Student: The target is the small subunit of nitrite reductase (NADH) from Actinomycetes: MSVLEQSTAAGVRAWTVGRVEDVPLGEGRAFVAGETPVAVFRLRDGSLHATQAACPHAGGPLADGQTDASVLVCPLHLYAFRWRDGGCTSSELTLRTYPVRDVDDALVVDL

The starting nanobody is: EVQLVESGGGVVQPGGSLRLSCVASRIISSSNTRAWYRQTPGNQRDWLATITRSGRTDYADSVKGRFTVSRDNAKNTVYLQMNSLRPEDTALYYCRDVNNDYWGQGTLVTVSS

Structure prediction before any mutation:
């Protein structure tokens, strides 16, 4: 009962992971989509972004990272990842990102 | 089709005030998160203010203390009250429905003596 499933694209499911208002503006919070830990961020302009929960470098907790309009900064070793493409600004690392949306305050992640 | 319509722009003297309105189509939830932006020629849109479903707000440093965003859910309308206007506030002002990424066509504000 804790998981809503709806196929949205080839093999991708829609997961209701929580409430949008649980994510403060300018901050991130961790959730679980099915069996996958995810981090969801709400930028100061209200836009949403979802990523893998653990930094691809060394597993740092991305939900605690700093954000701005362009990047997410992992708090462990300060690698910065672009929202646009998941690319790291200073290495070949890439961050897995997921579509996320606000459906009447339901926080929905596609993965 | 047009989903959001800004209005209330015009010409005002420095130090003056204007209130912008943004009316959303009835098919757009009145409780969606809304944001205001502005744009000058040759530049990207700059974020100014956000109002969330629960009524929490945030502001860019350049306008904090001078601009106030508010909403009237019954009218599906958000407002931007702009006080202590400066020439650098001259811009085309847009509202956005953040949930759906819809934008209005903009309303022009000119601050000039």
């Amino acid at each position: 009962m804790s998981v809503l499933e709806q196929s949205t694209a080839a093999g991708v499911r829609a997961w209701t992971v929580g409430r949008v208002e649980d994510v403060p503006l300018g901050e991130g919070r961790a959730f679980v989509a099915g069996e996958t830990p995810v981090a969801v961020f709400r930028l100061r302009d209200g836009s949403l972004h979802a990523t893998q929960a653990a930094c691809p470098h060394a597993g740092g907790p991305l939900a605690d990272g700093q954000t701005d309009a362009s990047v997410l900064v992992c708090p462990l070793h300060l690698y910065a990842f672009r929202w646009r493409d998941g690319g790291c600004t200073s290495s070949e690392l890439t961050l897995r990102t997921y579509p996320v949306r606000d459906v009447d305050d339901a926080l929905v992640v596609d993965l | 089709e047009v989903q959001l319509v800004e209005s209330g722009g015009g010409v005002v003297q420095p130090g003056g005030s204007l209130r912008l309105s943004c009316v959303a189509s009835r098919i757009i939830s009145s409780s969606n998160t809304r944001a205001w932006y502005r744009q000058t020629p040759g530049n990207q849109r700059d974020w100014l203010a956000t109002i969330t479903r629960s009524g929490r707000t945030d502001y860019a440093d350049s306008v904090k203390g001078r601009f106030t965003v508010s909403r009237d859910n019954a009218k599906n309308t958000v407002y931007l009250q702009m006080n202590s206007l400066r020439p650098e506030d001259t811009a085309l002002y847009y509202c956005r429905d953040v949930n759906n990424d819809y934008w209005g066509q903009g309303t022009l504000v000119t601050v000039s003596s």

Every structure and binding effect here is predicted by computation, not measured.

Numbering straight along each chain, what do p.Asp58Met and p.Tyr59Val do in the nanobody's CDR2?

Tutor: The design is more likely to bind, by the model, and becomes the parent sequence. Met58 trades a salt bridge to target Arg44 for packing against Arg44 and Leu25. Position 59 loses its backbone hydrogen bond to Arg44, and binder Arg53 its bridge to target Asp104. Extra nonpolar contact may compensate, but neither mutation can be credited alone.

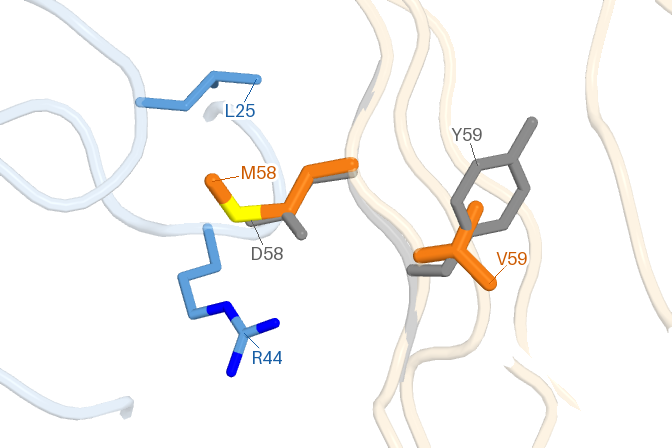
p.Asp58Met and p.Tyr59Val by target Leu25 and Arg44, with old side chains gray, new ones orange and target residues blue. Here and below, any dashes link polar atoms that lie close in one sampled model; the description keeps to bonds found in a majority of the models.

Student: What about p.Ala35Val in CDR1 with p.Arg53Lys in CDR2?

Tutor: That pair is predicted to be harmful. Val35 packs more closely against target Asp45, but Lys53 drops arginine's salt bridges to target Asp102 and Asp105. In CDR3, binder Arg96 loses its bridge to Asp45, and Asn99 its hydrogen bond to Asp102. These polar losses probably outweigh the packing.

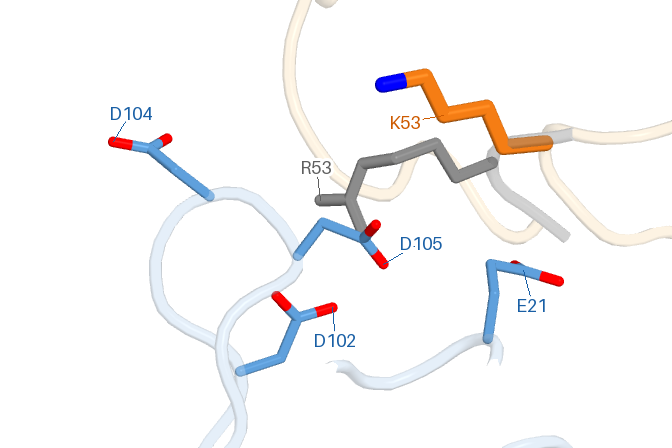
p.Arg53Lys with target Glu21, Asp102, Asp104 and Asp105.

Student: And p.Thr50Lys with p.Val59Met, both in CDR2?

Tutor: By the model, binding is far less likely, and no reliable complex emerges. Val59 only grazed target Arg44, but Thr50 hydrogen-bonded to its backbone and nestled against target Leu25 and Asp45. Lysine may be too long for that spot.

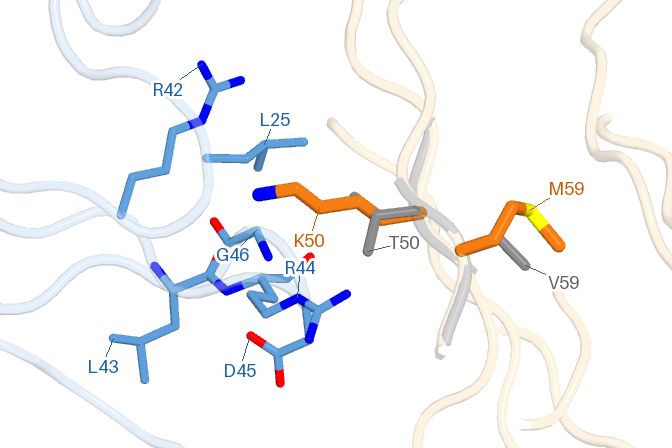
p.Thr50Lys and p.Val59Met overlaid on the parent's pose, near target Leu25, Arg44 and Asp45.

Student: How do p.Thr52Phe and p.Val59Tyr fare?

Tutor: They are predicted to be very harmful, leaving the placement uncertain. CDR2's Thr52 rested against target Leu25 and Arg42, where a ring may not fit, though Tyr59 could contribute too.

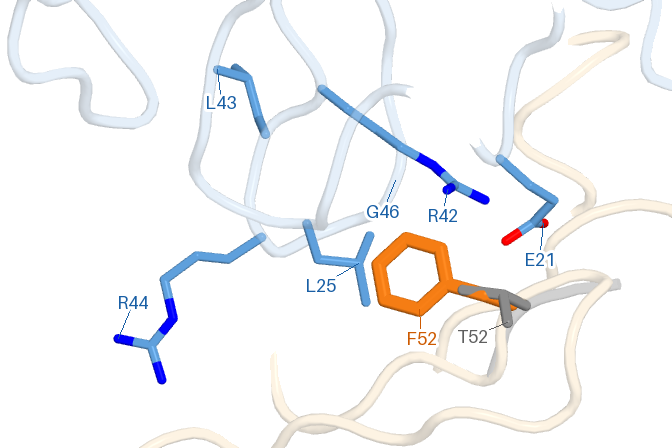
p.Thr52Phe overlaid on the parent's pose, near target Glu21, Leu25 and Arg42.

Student: Suppose we take p.Thr50Glu with p.Arg53Thr?

Tutor: The design is much less likely to bind, by the model, with no dependable pose. Glu50 would put negative charge beside target Asp45, while Thr53 cannot form salt bridges with target Asp102 and Asp105. Either could be responsible.

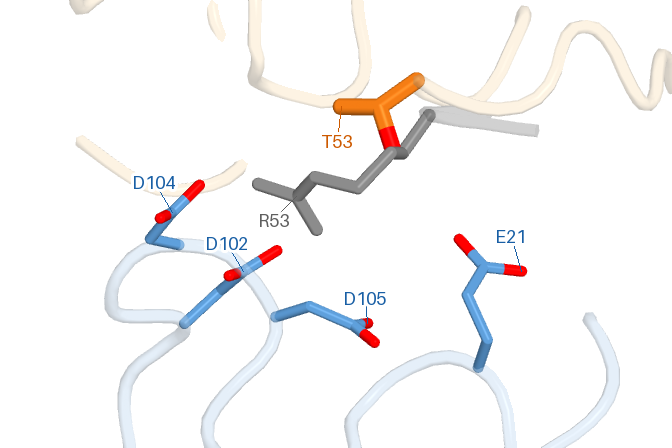
p.Arg53Thr overlaid on the parent's pose, near target Glu21, Asp102, Asp104 and Asp105.

Student: What of p.Thr33Glu in CDR1 and p.Arg56Lys in CDR2?

Tutor: The combination is predicted to be severely harmful, and the docking is unresolved. Arg56 had no lasting contact, so suspicion falls on replacing Thr33, which hydrogen-bonded to target Arg42. Glutamate complements that charge but may be too long.

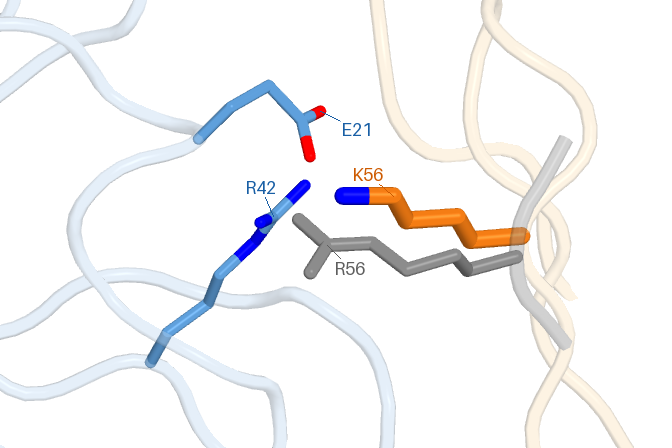
p.Arg56Lys overlaid on the parent's pose, near target Glu21 and Arg42.

Student: And the neighbors p.Arg53Lys and p.Ser54Arg?

Tutor: Together they are predicted to be harmless, though no improvement, so the parent sequence stays. Lys53 loses its hold on the target's aspartates, and Arg54 packs against target Glu21 where serine hydrogen-bonded. Added positive charge near this acidic patch may offset the lost bridges.

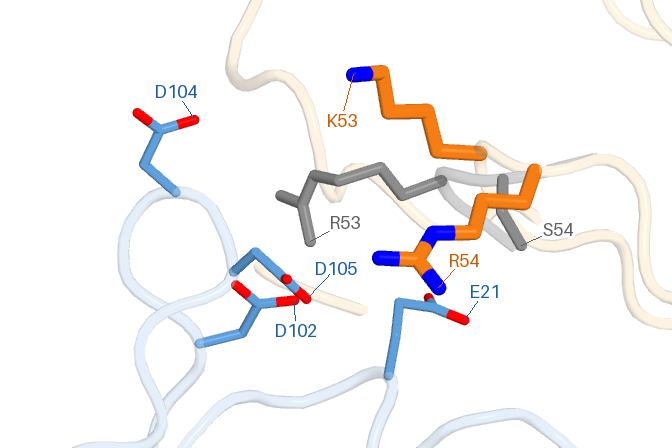
p.Arg53Lys and p.Ser54Arg with target Glu21, Asp102, Asp104 and Asp105.

Student: What happens with p.Arg53His plus p.Asn99Tyr in CDR3?

Tutor: Binding becomes far less likely, by the model, which finds no convincing arrangement. Both original residues engaged target Asp102. Histidine is shorter than arginine and mostly neutral, and tyrosine is bulkier than asparagine, so both links may suffer.

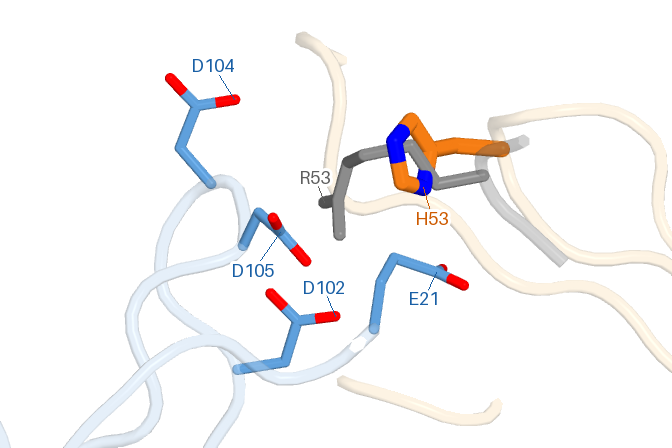
p.Arg53His overlaid on the parent's pose, near target Glu21, Asp102, Asp104 and Asp105.

Student: How about p.Ser31Gly in CDR1 with p.Met58Asp?

Tutor: This is predicted to be helpful and gives the new parent sequence. Asp58 gives up packing on target Leu25 but restores the salt bridge to Arg44, while Gly31 loses only a glancing contact with target Asp104. Binder Asn99 gains a hydrogen bond to target Asp102's backbone, as Arg53 loses its bridge to that residue. Since both swaps at 58 came with gains, their accompanying mutations may matter more.

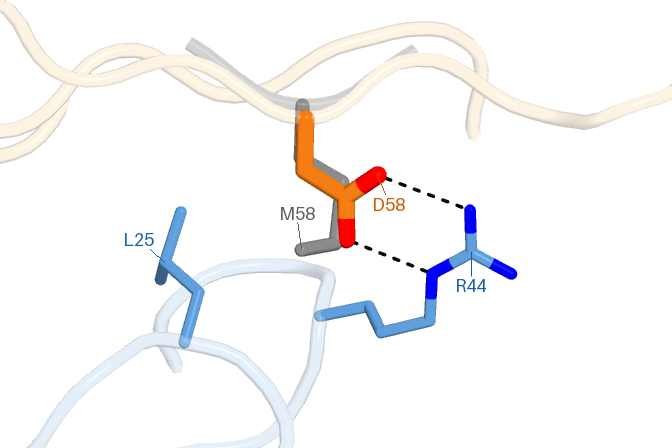
p.Met58Asp with target Leu25 and Arg44.

Student: What follows from p.Val59Tyr with p.Asn99Val?

Tutor: A design far less likely to bind, by the model. Val99 still touches target Asp102, but its nonpolar side chain cannot keep asparagine's hydrogen bonds. Target Arg44 also loses two links present in the parent sequence: a hydrogen bond from Val59's backbone and a salt bridge from framework Asp61. Both sites plausibly contribute.

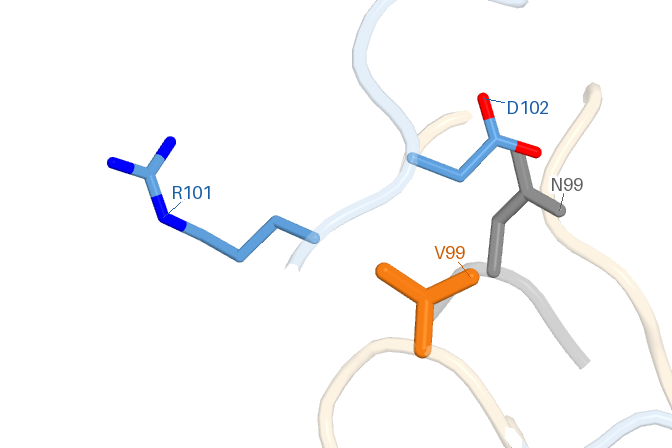
p.Asn99Val with target Arg101 and Asp102.

Student: And p.Arg56Asn with p.Asn99Thr?

Tutor: The pair is predicted to be helpful, and both mutations join the parent sequence. Thr99 is shaped like valine, but its hydroxyl keeps a hydrogen bond to target Asp102, though the bond to that residue's backbone goes. Position 56 remains without stable contact, and binder Arg53 loses packing on target Asp104. The contacts don't explain the gain.

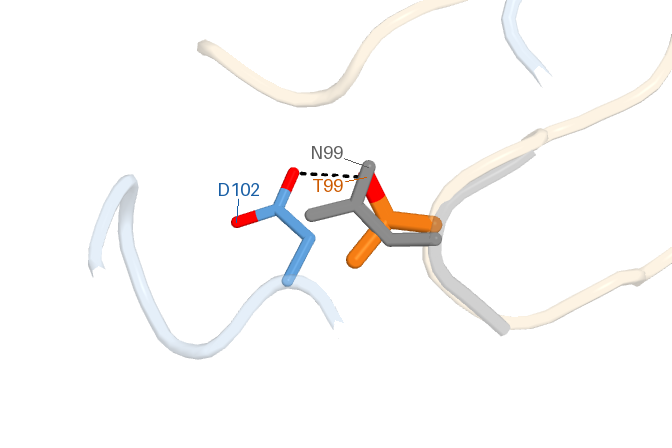
p.Asn99Thr with target Asp102.

Student: What do p.Thr52Asp and p.Thr99Lys do?

Tutor: They make binding less likely, by the model. Asp52 bridges to target Arg42, but leaves Leu25 and approaches the likewise negative Glu21. Lys99 loses the hydrogen bond to target Asp102 and bridges to Asp104, while binder Arg53 loses that same partner. The new salt bridges apparently don't repay these costs.

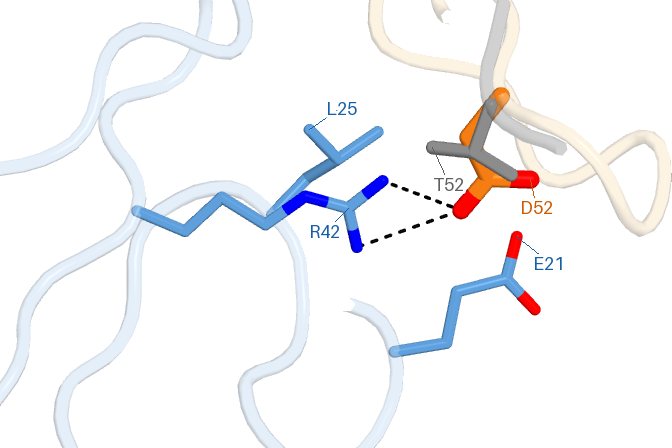
p.Thr52Asp with target Glu21, Leu25 and Arg42.

Student: How does p.Arg53His go with p.Thr99Asn?

Tutor: It is predicted to be very harmful. Asn99 regains its bond to target Asp102's backbone, but His53 merely brushes target Glu21, where arginine packed against it and bridged to Asp104 and Asp105. Binder Thr33 also loses its hydrogen bond to target Arg42. Asparagine served in earlier parent sequences, so histidine is the likelier main cause.

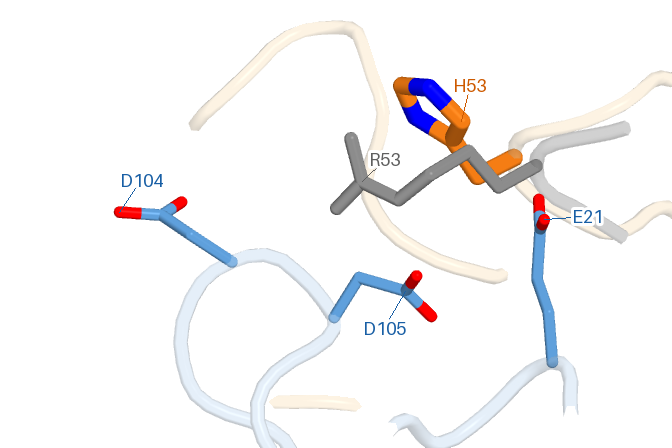
p.Arg53His with target Glu21, Asp104 and Asp105.

Student: And p.Asn56Ser with p.Thr99Asp?

Tutor: By the model, this design is less likely to bind. Neither residue at 56 holds a contact, while Asp99 replaces a hydrogen bond to target Asp102 with two negative charges close together. Repulsion is the probable explanation.

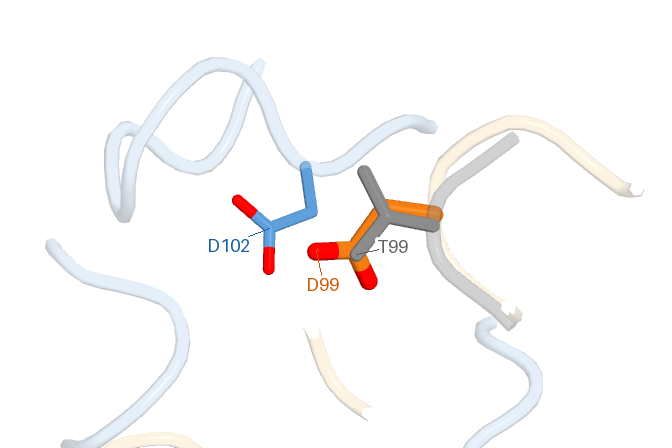
p.Thr99Asp with target Asp102.

Student: What about p.Val59Tyr with p.Thr99Asn?

Tutor: Restoring these starting residues is predicted to be harmful. Tyr59 keeps the backbone hydrogen bond to target Arg44, and Asn99 adds one to target Asp102's backbone. However, binder Asp61 loses its salt bridge to Arg44, and Arg53 its bridge to target Asp105. Asp61's bridge also vanished with Tyr59 earlier, suggesting that valine better accommodates it.

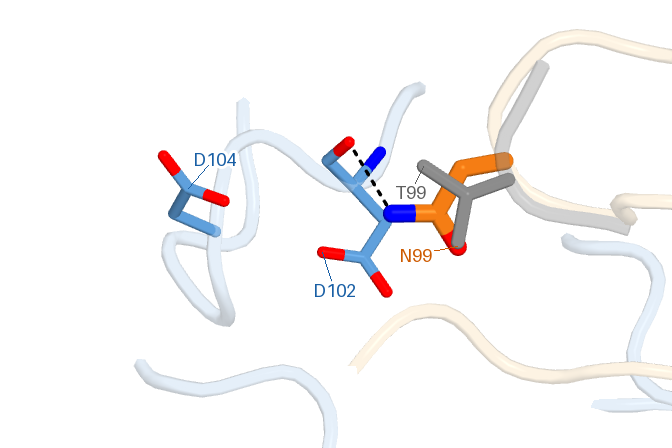
p.Thr99Asn with target Asp102 and Asp104.

Student: And p.Thr50Ser with p.Val98Trp in CDR3?

Tutor: The design is much less likely to bind, by the model, and has no trustworthy pose. Serine keeps Thr50's hydroxyl but lacks a methyl for packing near target Leu25 and Asp45. Val98 lay against target Gly46, where tryptophan may be too large. The two effects can't be separated.

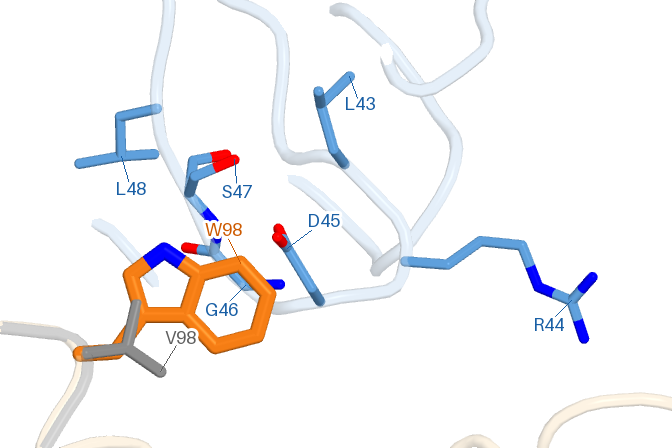
p.Val98Trp overlaid on the parent's pose, near target Asp45, Gly46 and Ser47.

Student: What do p.Ser54Thr and p.Asp58Tyr bring?

Tutor: They are predicted to be harmful. Thr54 loses serine's hydrogen bond to target Glu21. Tyr58 packs against target Leu25 and Arg44, but Arg44 loses its salt bridges to binder Asp58 and Asp61 and its hydrogen bond to Val59's backbone. The ring may disturb that network.

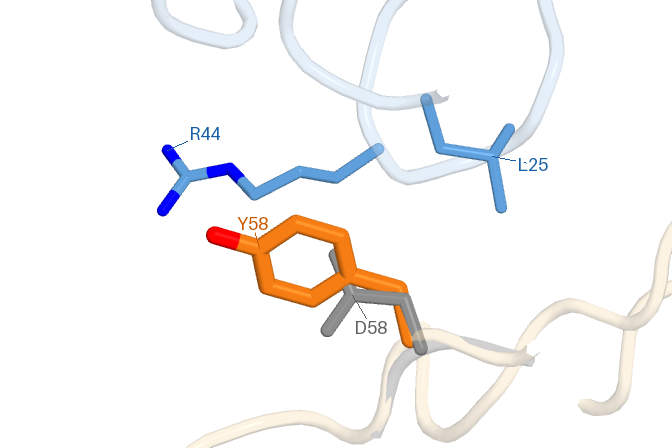
p.Asp58Tyr with target Leu25 and Arg44.

Student: Which design comes out best overall?

Tutor: The one carrying p.Ser31Gly, p.Arg56Asn, p.Tyr59Val and p.Asn99Thr. By the model, it is far more likely to bind than the start, and its interface is confidently predicted: EVQLVESGGGVVQPGGSLRLSCVASRIISSGNTRAWYRQTPGNQRDWLATITRSGNTDVADSVKGRFTVSRDNAKNTVYLQMNSLRPEDTALYYCRDVTNDYWGQGTLVTVSS

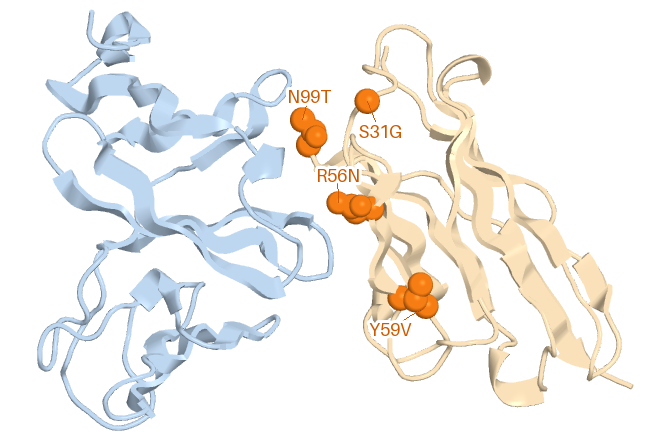
The final complex, with the target pale blue, the binder pale orange and side chains that differ from the start as orange spheres.

Student: So what does this target want from a binder?

Tutor: The predictions favor matching its charges with side chains that fit closely. Target Arg44 is held by binder Asp58, Asp61 and Val59's backbone, although methionine is also tolerated at 58. Target Asp45 meets binder Tyr37 and Arg96, and binder Trp47 packs against both Arg44 and Asp45.

Compact residues suit the surface around target Leu25, Arg42 and Gly46: threonines at binder 33, 50 and 52, and valine at 98. The target's acidic patch of Glu21, Asp102, Asp104 and Asp105 favors binder Arg53, with small hydrogen-bond donors at Ser54 and Thr99.

The predictions argue against bulk at the compact positions, tyrosine at 59, acids beside the target's acids, and removing Arg53's charge or the hydrogen bond at 99. Most of these inferences rest on paired mutations, so each position's share remains uncertain.